Antibody mutations at the interface with a DUF2007 domain protein

The target is a DUF2007 domain-containing protein from Maricaulaceae: MIEVLATNDPVKLSFAQAVLKEAGIEAVTLDEQTASTFGGALPWIKRRILVREQDRDRAKALLAEALKDDQET

The starting antibody Fv, with heavy (HC) and light (LC) chains each numbered sequentially: VH: EVQLVESGGGLVQPGGSLRLSCAASGYTIGSNFRHWVRQAPGKGLEWVGYNLINMDLTNYNEKFKGRFTISSDKSKNTAYLQMNSLRAEDTAVYYCSRLNYKKGLDYWGQGTLVTVSS VL: DIQMTQSPSSLSASVGDRVTITCRASQAISNALAWYQQKPGKAPKLLIYSASTLQTGVPSRFSGSGSGTDFTLTISSLQPEDFATYYCQEAITLRLTFGQGTKVEIK

The two are predicted to dock like this:
């Protein structure tokens, strides 16, 4: 399993997970399980999305395109 | 500014077909998810499908599987909704909208009315 | 898929009233919730995203709150232009799911 995204933004994480699911790419999310130590209130924990090695390049390209902030005119 | 303009609506008989267009300006359609959403008269909003052209990713609400096809022409900066085997219950205003992953559907067209009636 | 349930389906209120609309998701969606306003014959307009952030140009009488499964849209002092139908939408998936709508009518 290879990391394709790391973010502390829960919206970006959720959207990235949805994009990979819609493309049929199997993904797992790892987070730091420190919530029990700190009472579940760690506001900036980075989470990582990992995919199978065979899906790495496709997943990275897909996320790069899907997460573009298209603000230009 | 970003603008979306739907066209191609009209009156069609049951079993007929229509192609709706969504012309975009102020951005290039390949880089954002384009969603189609419809609204039957007096009813709520219903998601139809989307495409992300640059990654060749297209998906549909299962309700419309096999009858509706989303496509695009990048040279015209335009997305299309091809609707086949139309039924009376497909009567609705059809909107196209751009998904901003941070905000949701931040830009909507004015909608185009499709009426399916004998 | 995620189901979004709005309450109430309609309400009647007077100008100046405080109005509260609720939205419940069938599973946790963090703060990934949008609210839209729709007036008759018009497209929906984004009001609030990320549960509580006002879209540019939206009056400060609108506010949103909640996370997880339970969310609220509040209009602190209803104005004549606020009579409309309001929709919530989960923003956590690409298979968009909307609440059934809440029509706010003049009393």
């Amino acid at each position: 399993m290879i990391e394709v995204l790391a973010t502390n933004d829960p919206v970006k994480l959720s959207f990235a997970q949805a994009v990979l699911k819609e493309a049929g790419i199997e993904a797992v999310t790892l987070d730091e399980q420190t919530a029990s130590t700190f009472g579940g209130a760690l506001p900036w924990i980075k989470r990582r999305i990992l995919v199978r090695e065979q899906d790495r390049d496709r997943a990275k390209a897909l996320l790069a395109e899907a997460l573009k902030d298209d603000q230009e005119t | 500014e970003v603008q979306l303009v739907e066209s191609g609506g009209g009156l069609v008989q049951p079993g007929g077909s229509l192609r709706l267009s969504c012309a975009a300006s102020g951005y290039t359609i390949g880089s954002n998810f384009r969603h189609w959403v419809r609204q039957a008269p007096g009813k709520g909003l219903e998601w139809v499908g989307y495409n992300l052209i640059n990654m060749d990713l297209t998906n549909y609400n299962e309700k419309f599987k096999g009858r509706f096809t989303i496509s695009s022409d990048k040279s015209k900066n335009t997305a299309y909704l091809q609707m086949n085997s139309l039924r009376a219950e497909d009567t609705a205003v059809y909107y196209c909208s751009r998904l901003n992953y941070k905000k949701g559907l931040d830009y909507w067209g004015q909608g185009t009315l499709v009426t399916v009636s004998s | 898929d995620i189901q979004m349930t709005q309450s109430p389906s309609s309400l009647s209120a007077s100008v100046g009233d405080r109005v509260t609309i609720t939205c419940r998701a069938s599973q946790a969606i963090s703060n990934a919730l949008a609210w839209y306003q729709q007036k008759p014959g018009k497209a929906p307009k984004l009001l609030i995203y990320s549960a509580s952030t006002l879209q540019t140009g939206v009056p400060s009488r609108f506010s949103g709150s909640g996370s997880g499964t339970d969310f609220t849209l509040t209009i602190s002092s209803l104005q004549p232009e606020d009579f409309a139908t309001y929709y919530c939408q989960e923003a956590i998936t690409l298979r968009l799911t909307f609440g059934q709508g809440t029509k706010v009518e003049i009393k």

All structures and binding effects here are model predictions, and experiments might show something different.

1. The first design makes HC N32→Y in CDR-H1, with HC L99→F and HC K103→R in CDR-H3. Only HC L99 had a steady contact, against target F15. This form is predicted to grip the target more tightly and becomes the best design so far. HC F99 stays against F15, the other two graze target D70, and neighbouring HC S31 and HC N100 gain hydrogen bonds to target K68. Aromatic pairing may help, though no mutation is isolated.

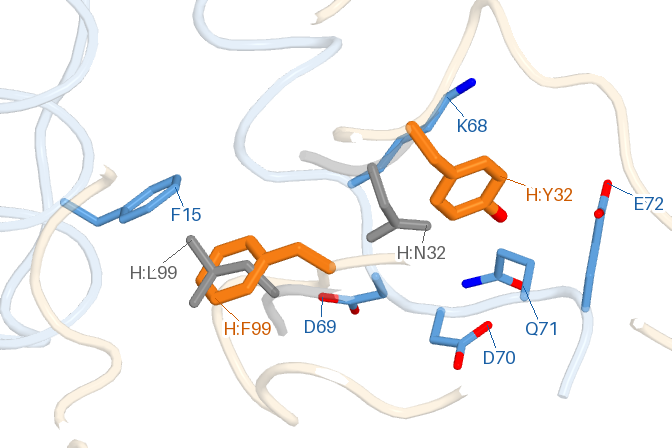
HC N32→Y and HC L99→F near target F15 and K68 to E72, with old side chains gray, new ones orange and target residues blue. These views use one predicted model apiece and draw its polar contacts as dashes; the description keeps to bonds found in a majority of the models.

2. HC Y32→V and LC S30→A replace residues that brush target D70 and target P10 and V11, respectively. The model classes this mutant as roughly affinity-neutral, and it is not kept. HC V32 has no steady contact, while LC A30 still grazes V11. Such peripheral contacts probably contribute little.

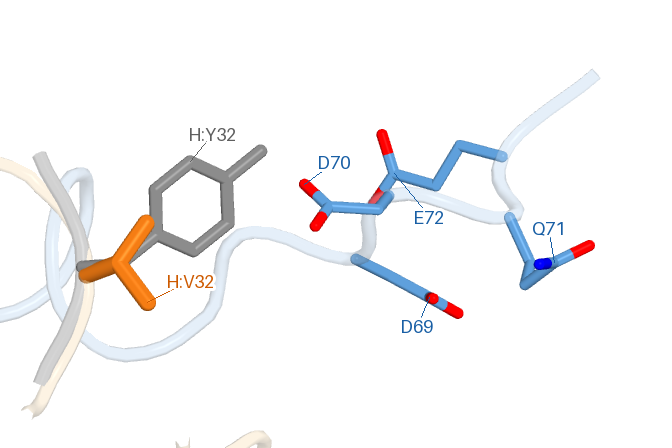
HC Y32→V near target D69, D70, Q71 and E72.

3. HC L57→Y changes a CDR-H2 residue lying against target E22 and A23, and HC Y101→I changes a CDR-H3 residue against target K12, F15 and L67. The binder ends up with worse predicted binding and is set aside. HC Y57 adds contacts with target V19 and L62, but HC I101 loses K12, and the hydrogen bonds to target K68 disappear. Isoleucine may cover this patch less well than a ring.

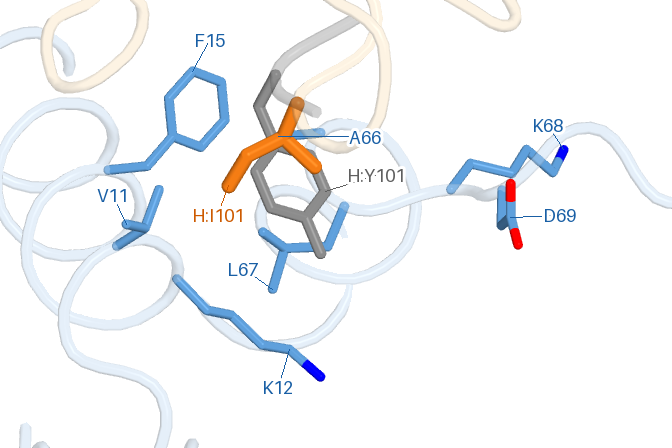
HC Y101→I among target V11, K12, F15 and L67.

4. HC N100→R replaces a hydrogen-bond partner of the target K68 backbone, and HC Y101→F removes the hydroxyl from the ring against target K12, F15 and L67. Per the model, the pair probably enhances recognition, giving a new best design so far. HC R100 forms a salt bridge with target D69, HC F101 also reaches target V11 and D70, and HC K102 trades its D69 bridge for one with target D9. Charge pairing and a better-seated ring could both contribute.

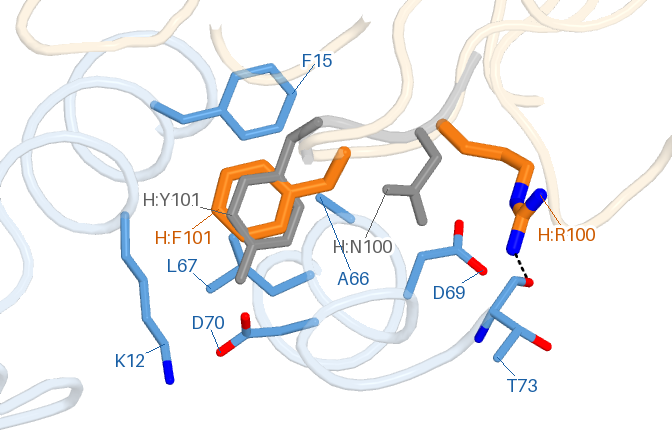
HC Y101→F and HC N100→R near target K12, F15, L67, D69 and D70.

5. This design combines HC G30→E, HC R100→K, LC I92→V and LC R95→Y. HC G30 grazed target E65 and HC R100 bridged to target D69. In CDR-L3, LC I92 lay against target V11 and S14, and LC R95 bridged to target E22. These changes are expected to weaken the complex greatly and are dropped. HC K100 finds no steady partner, LC V92 makes only glancing contacts, and LC Y95 offers E22 a neutral hydrogen bond. The lost salt bridges are a likely cost.

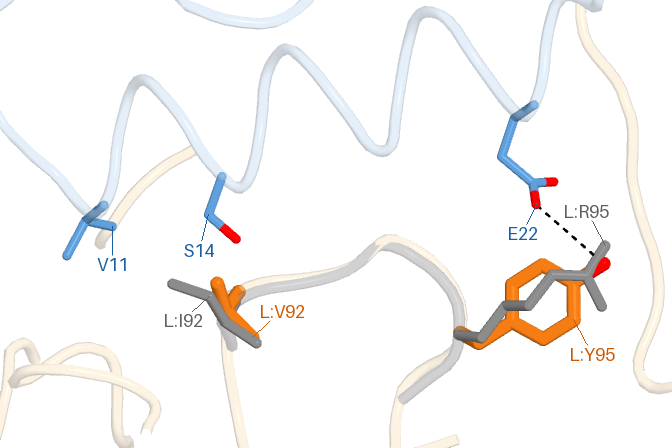
LC I92→V and LC R95→Y near target V11, S14 and E22.

6. Next come HC F33→L, HC N59→E and HC R100→N. The old residues respectively touched target F15 and A66, hydrogen-bonded to target E22, and bridged to target D69. This form is predicted to grip far less tightly and is discarded. HC L33 keeps the same partners, but HC E59 puts negative charge beside E22, and HC N100 only hydrogen-bonds to D69. Repulsion and weaker charge pairing plausibly add together.

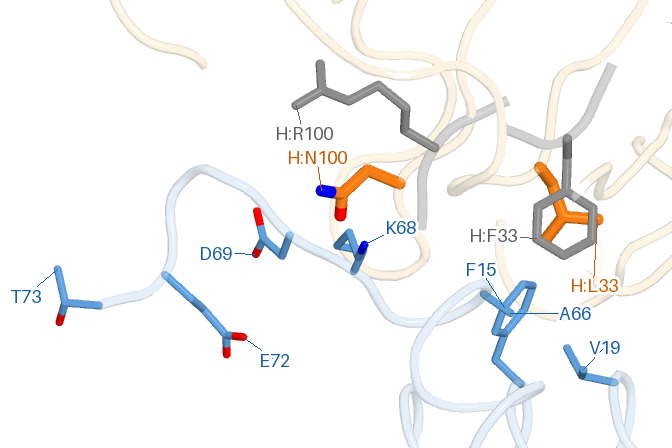
HC F33→L and HC R100→N near target F15, V19, A66 and D69.

7. HC Y32→G removes a ring that now rests against target K68, while LC N31→Y enlarges a CDR-L1 residue grazing target V11. The mutant is predicted to be about affinity-neutral, so neither change is kept. The HC G32 backbone hydrogen-bonds to target E65, and LC Y31 engages target D9 and V11. HC K102 loses its V11 contact, so gains and losses may cancel.

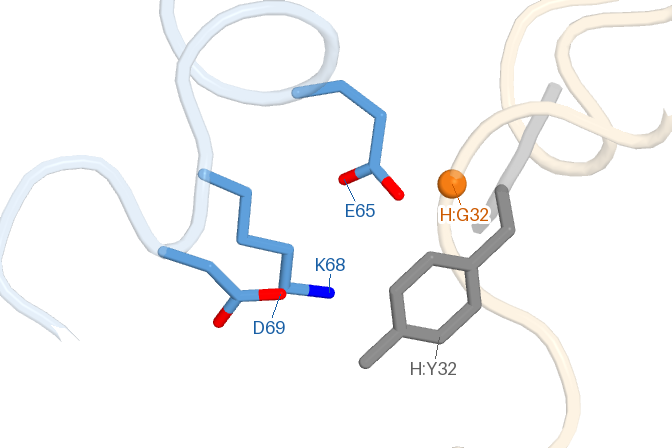
HC Y32→G near target E65, K68 and D69.

8. HC F33→S, HC F101→N, LC A91→W and LC R95→G arrive together. The phenylalanines flanked target F15, LC A91 grazed it, and LC R95 bridged to target E22. The binder ends up far worse in predicted binding and is rejected. The model cannot place it reliably on the target, so its contacts are unknown. Removing both rings and the charge while adding a bulky tryptophan may disrupt too much at once.

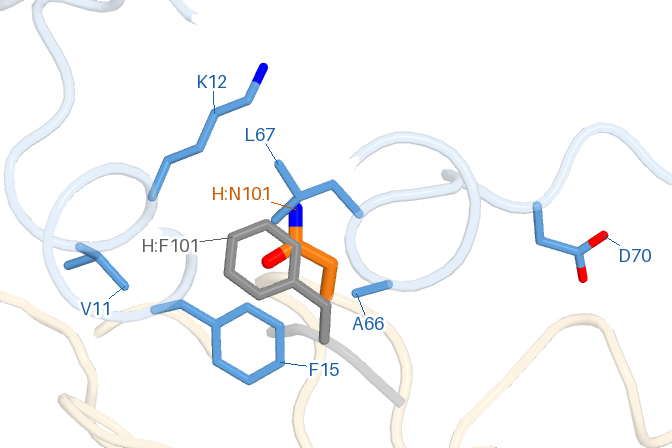
HC F101→N with target V11, K12, F15 and L67.

9. HC Y32→F and HC L57→F alter residues against target K68 and target E22 and A23, respectively. Per the model, recognition probably stays much the same, and the best design so far stands. HC F32 adds target D69 and HC F57 adds target L62, while HC N59 loses a hydrogen bond to E22. Extra contact at these edges seems to bring no net gain.

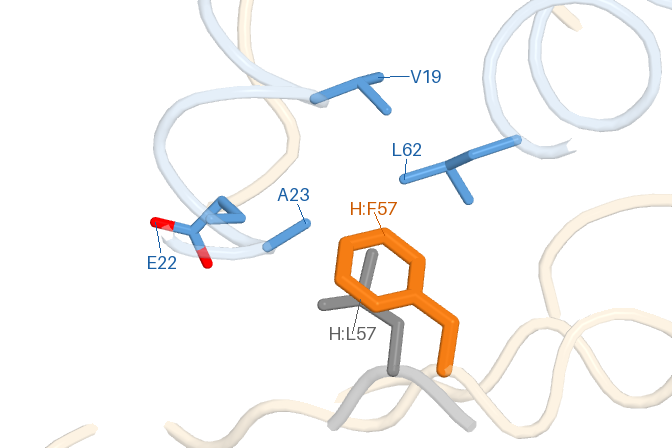
HC L57→F near target V19, E22, A23 and L62.

10. HC Y50→F removes a CDR-H2 hydroxyl that hydrogen-bonds to target E22, and LC T93→S trims a residue brushing target F15 and A18. The complex is expected to be essentially unchanged, and the pair is not adopted. HC F50 still lies against E22, and LC S93 keeps its light contacts. The hydroxyl appears dispensable, perhaps because E22 has other polar partners.

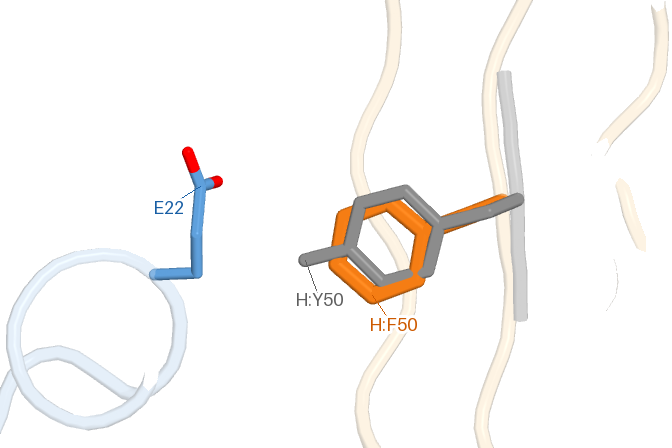
HC Y50→F beside target E22.

11. HC F101→W enlarges the ring spanning target V11, K12, F15, L67 and D70, and LC I92→D replaces the residue against target V11 and S14. This form is predicted to grip less tightly and is left behind. HC W101 hydrogen-bonds to the L67 backbone and LC D92 to S14, but both lose V11. The new polar bonds may not repay the lost nonpolar contact.

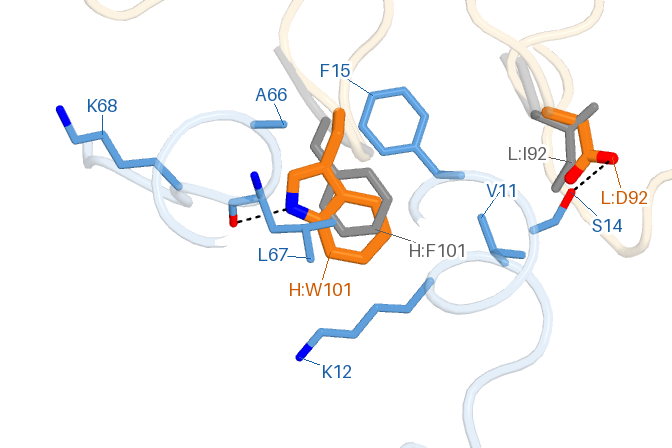
HC F101→W and LC I92→D near target V11, S14, F15 and L67.

12. HC F33→D and LC I92→E put acids in place of residues touching target F15 and A66 and target V11 and S14, respectively. The model classes the mutant as strongly affinity-reducing, and it is dropped. HC D33 has no steady contact, and LC E92 only hydrogen-bonds to S14. Charged groups probably suit these largely nonpolar surfaces poorly.

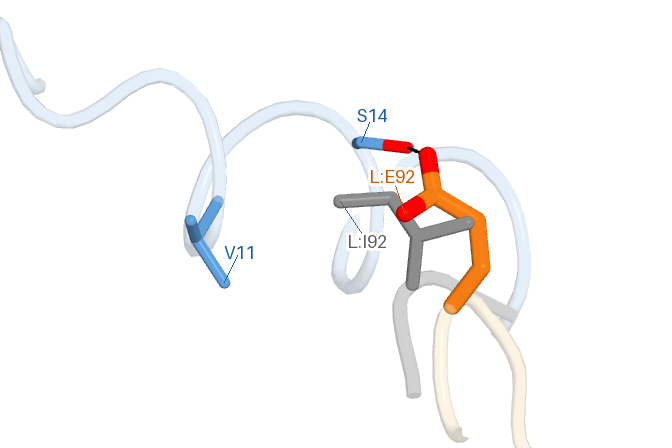
LC I92→E near target V11 and S14.

13. This design makes HC Y50→H, HC F101→M, HC K102→L and LC N31→S. HC Y50 bonded to target E22, HC F101 covered the patch around target F15, HC K102 bridged to target D9 and D70, and LC N31 grazed target V11. Predicted binding ends up much worse, so nothing is kept. HC H50 only skims E22, HC M101 loses V11 and D70, and HC L102 has no steady partner. The missing positive charge is one likely contributor.

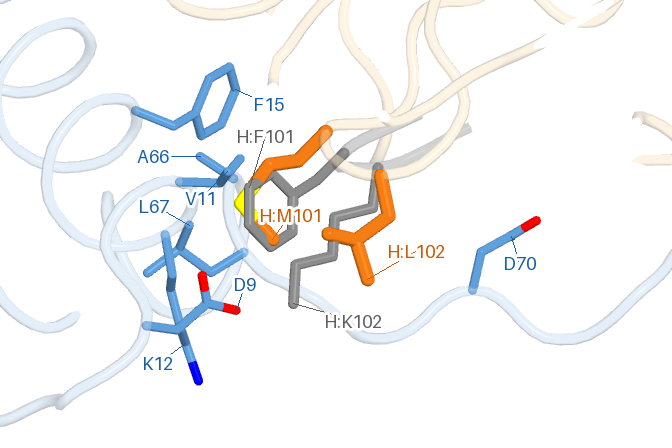
HC F101→M and HC K102→L near target D9, V11, F15 and D70.

14. HC M55→R changes a CDR-H2 residue against target A61, L62 and E65, and HC K102→R changes the partner of target D9 and D70. With them come LC S30→F, which replaces a residue grazing target P10 and V11, and LC A91→T, beside target F15. Per the model, the set probably enhances recognition, and it becomes the best design so far. HC R55 keeps methionine's contacts and adds a salt bridge to E65, while LC F30 settles against P10 and V11. The other two largely preserve their contacts. The added bridge and ring are plausible causes, though neither is tested alone.

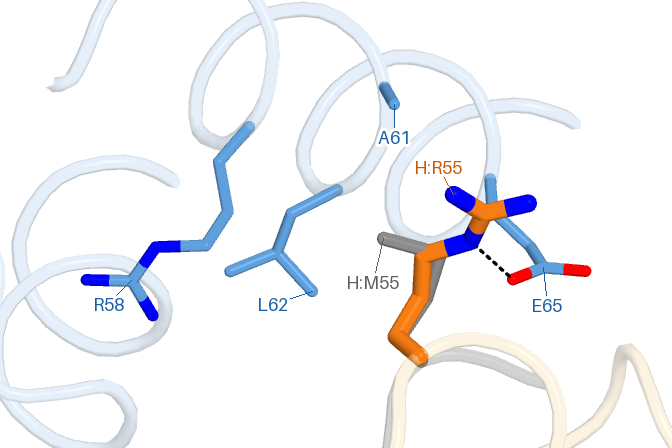
HC M55→R near target R58, A61, L62 and E65.

15. HC Y50→D and HC N59→D replace two hydrogen-bond partners of target E22. The pair is expected to weaken the complex and is not retained. Both aspartates sit close to the E22 carboxylate and the hydrogen bonds are gone, making charge repulsion a likely explanation.

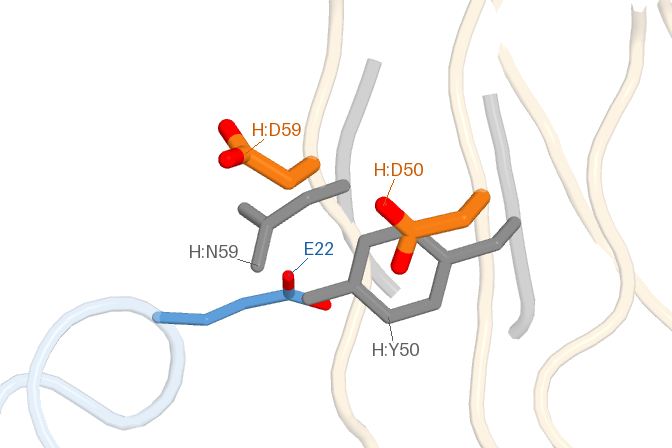
HC N59→D and HC Y50→D beside target E22.

16. HC R100→F, HC F101→M and LC I92→P replace, respectively, the arginine bridging to target D69 and E72, the ring beside target F15, and the residue against target V11 and S14. This form is predicted to grip less tightly and is set aside. HC F100 only brushes target D70, HC M101 loses target L67 and D70, and LC P92 loses V11. Lost charge pairing and looser packing probably share the cost.

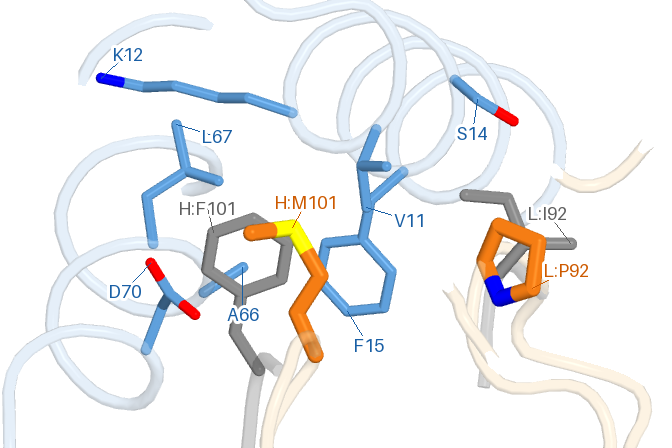
HC F101→M and LC I92→P near target V11, S14, F15 and L67.

The best design overall is design 14, which also carries the mutations of designs 1 and 4. It has a confidently modelled interface and is predicted to bind far better than the start: VH: EVQLVESGGGLVQPGGSLRLSCAASGYTIGSYFRHWVRQAPGKGLEWVGYNLINRDLTNYNEKFKGRFTISSDKSKNTAYLQMNSLRAEDTAVYYCSRFRFRRGLDYWGQGTLVTVSS VL: DIQMTQSPSSLSASVGDRVTITCRASQAIFNALAWYQQKPGKAPKLLIYSASTLQTGVPSRFSGSGSGTDFTLTISSLQPEDFATYYCQETITLRLTFGQGTKVEIK

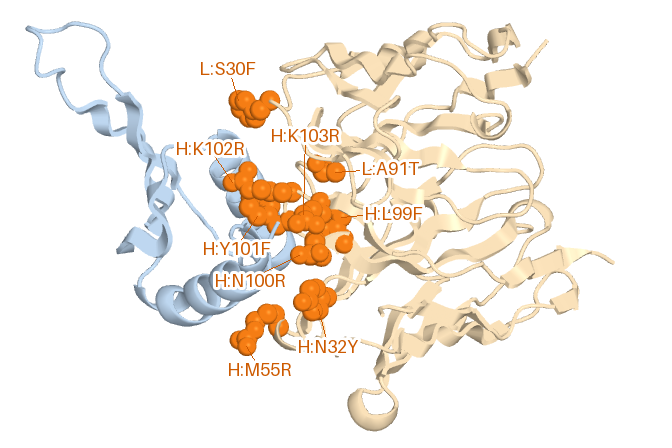
The final complex, with the target pale blue, the binder pale orange and side chains that differ from the start as orange spheres.

The predictions favor a nonpolar centre bordered by positive charge, although grouped mutations leave individual credit uncertain. The target's helical surface around V11, F15, L67 and A66 suits phenylalanines at HC 33, 99 and 101, isoleucine at LC 92 and leucine at LC 94, with phenylalanine at LC 30 covering target P10 and V11.

Around it, the favored design pairs arginines with the target's acids: HC 55 with E65, HC 100 with D69 and E72, HC 102 with D9 and D70, and LC 95 with E22. Lysine did not preserve the bridge at HC 100. Target E22 also suits asparagine at HC 59 and tyrosine or phenylalanine at HC 50, while HC 32 tolerates varied side chains. The predictions argue against acids beside target E22 or at HC 33 and LC 92, against giving up the salt bridges, and against replacing HC F101 with a non-aromatic residue or tryptophan.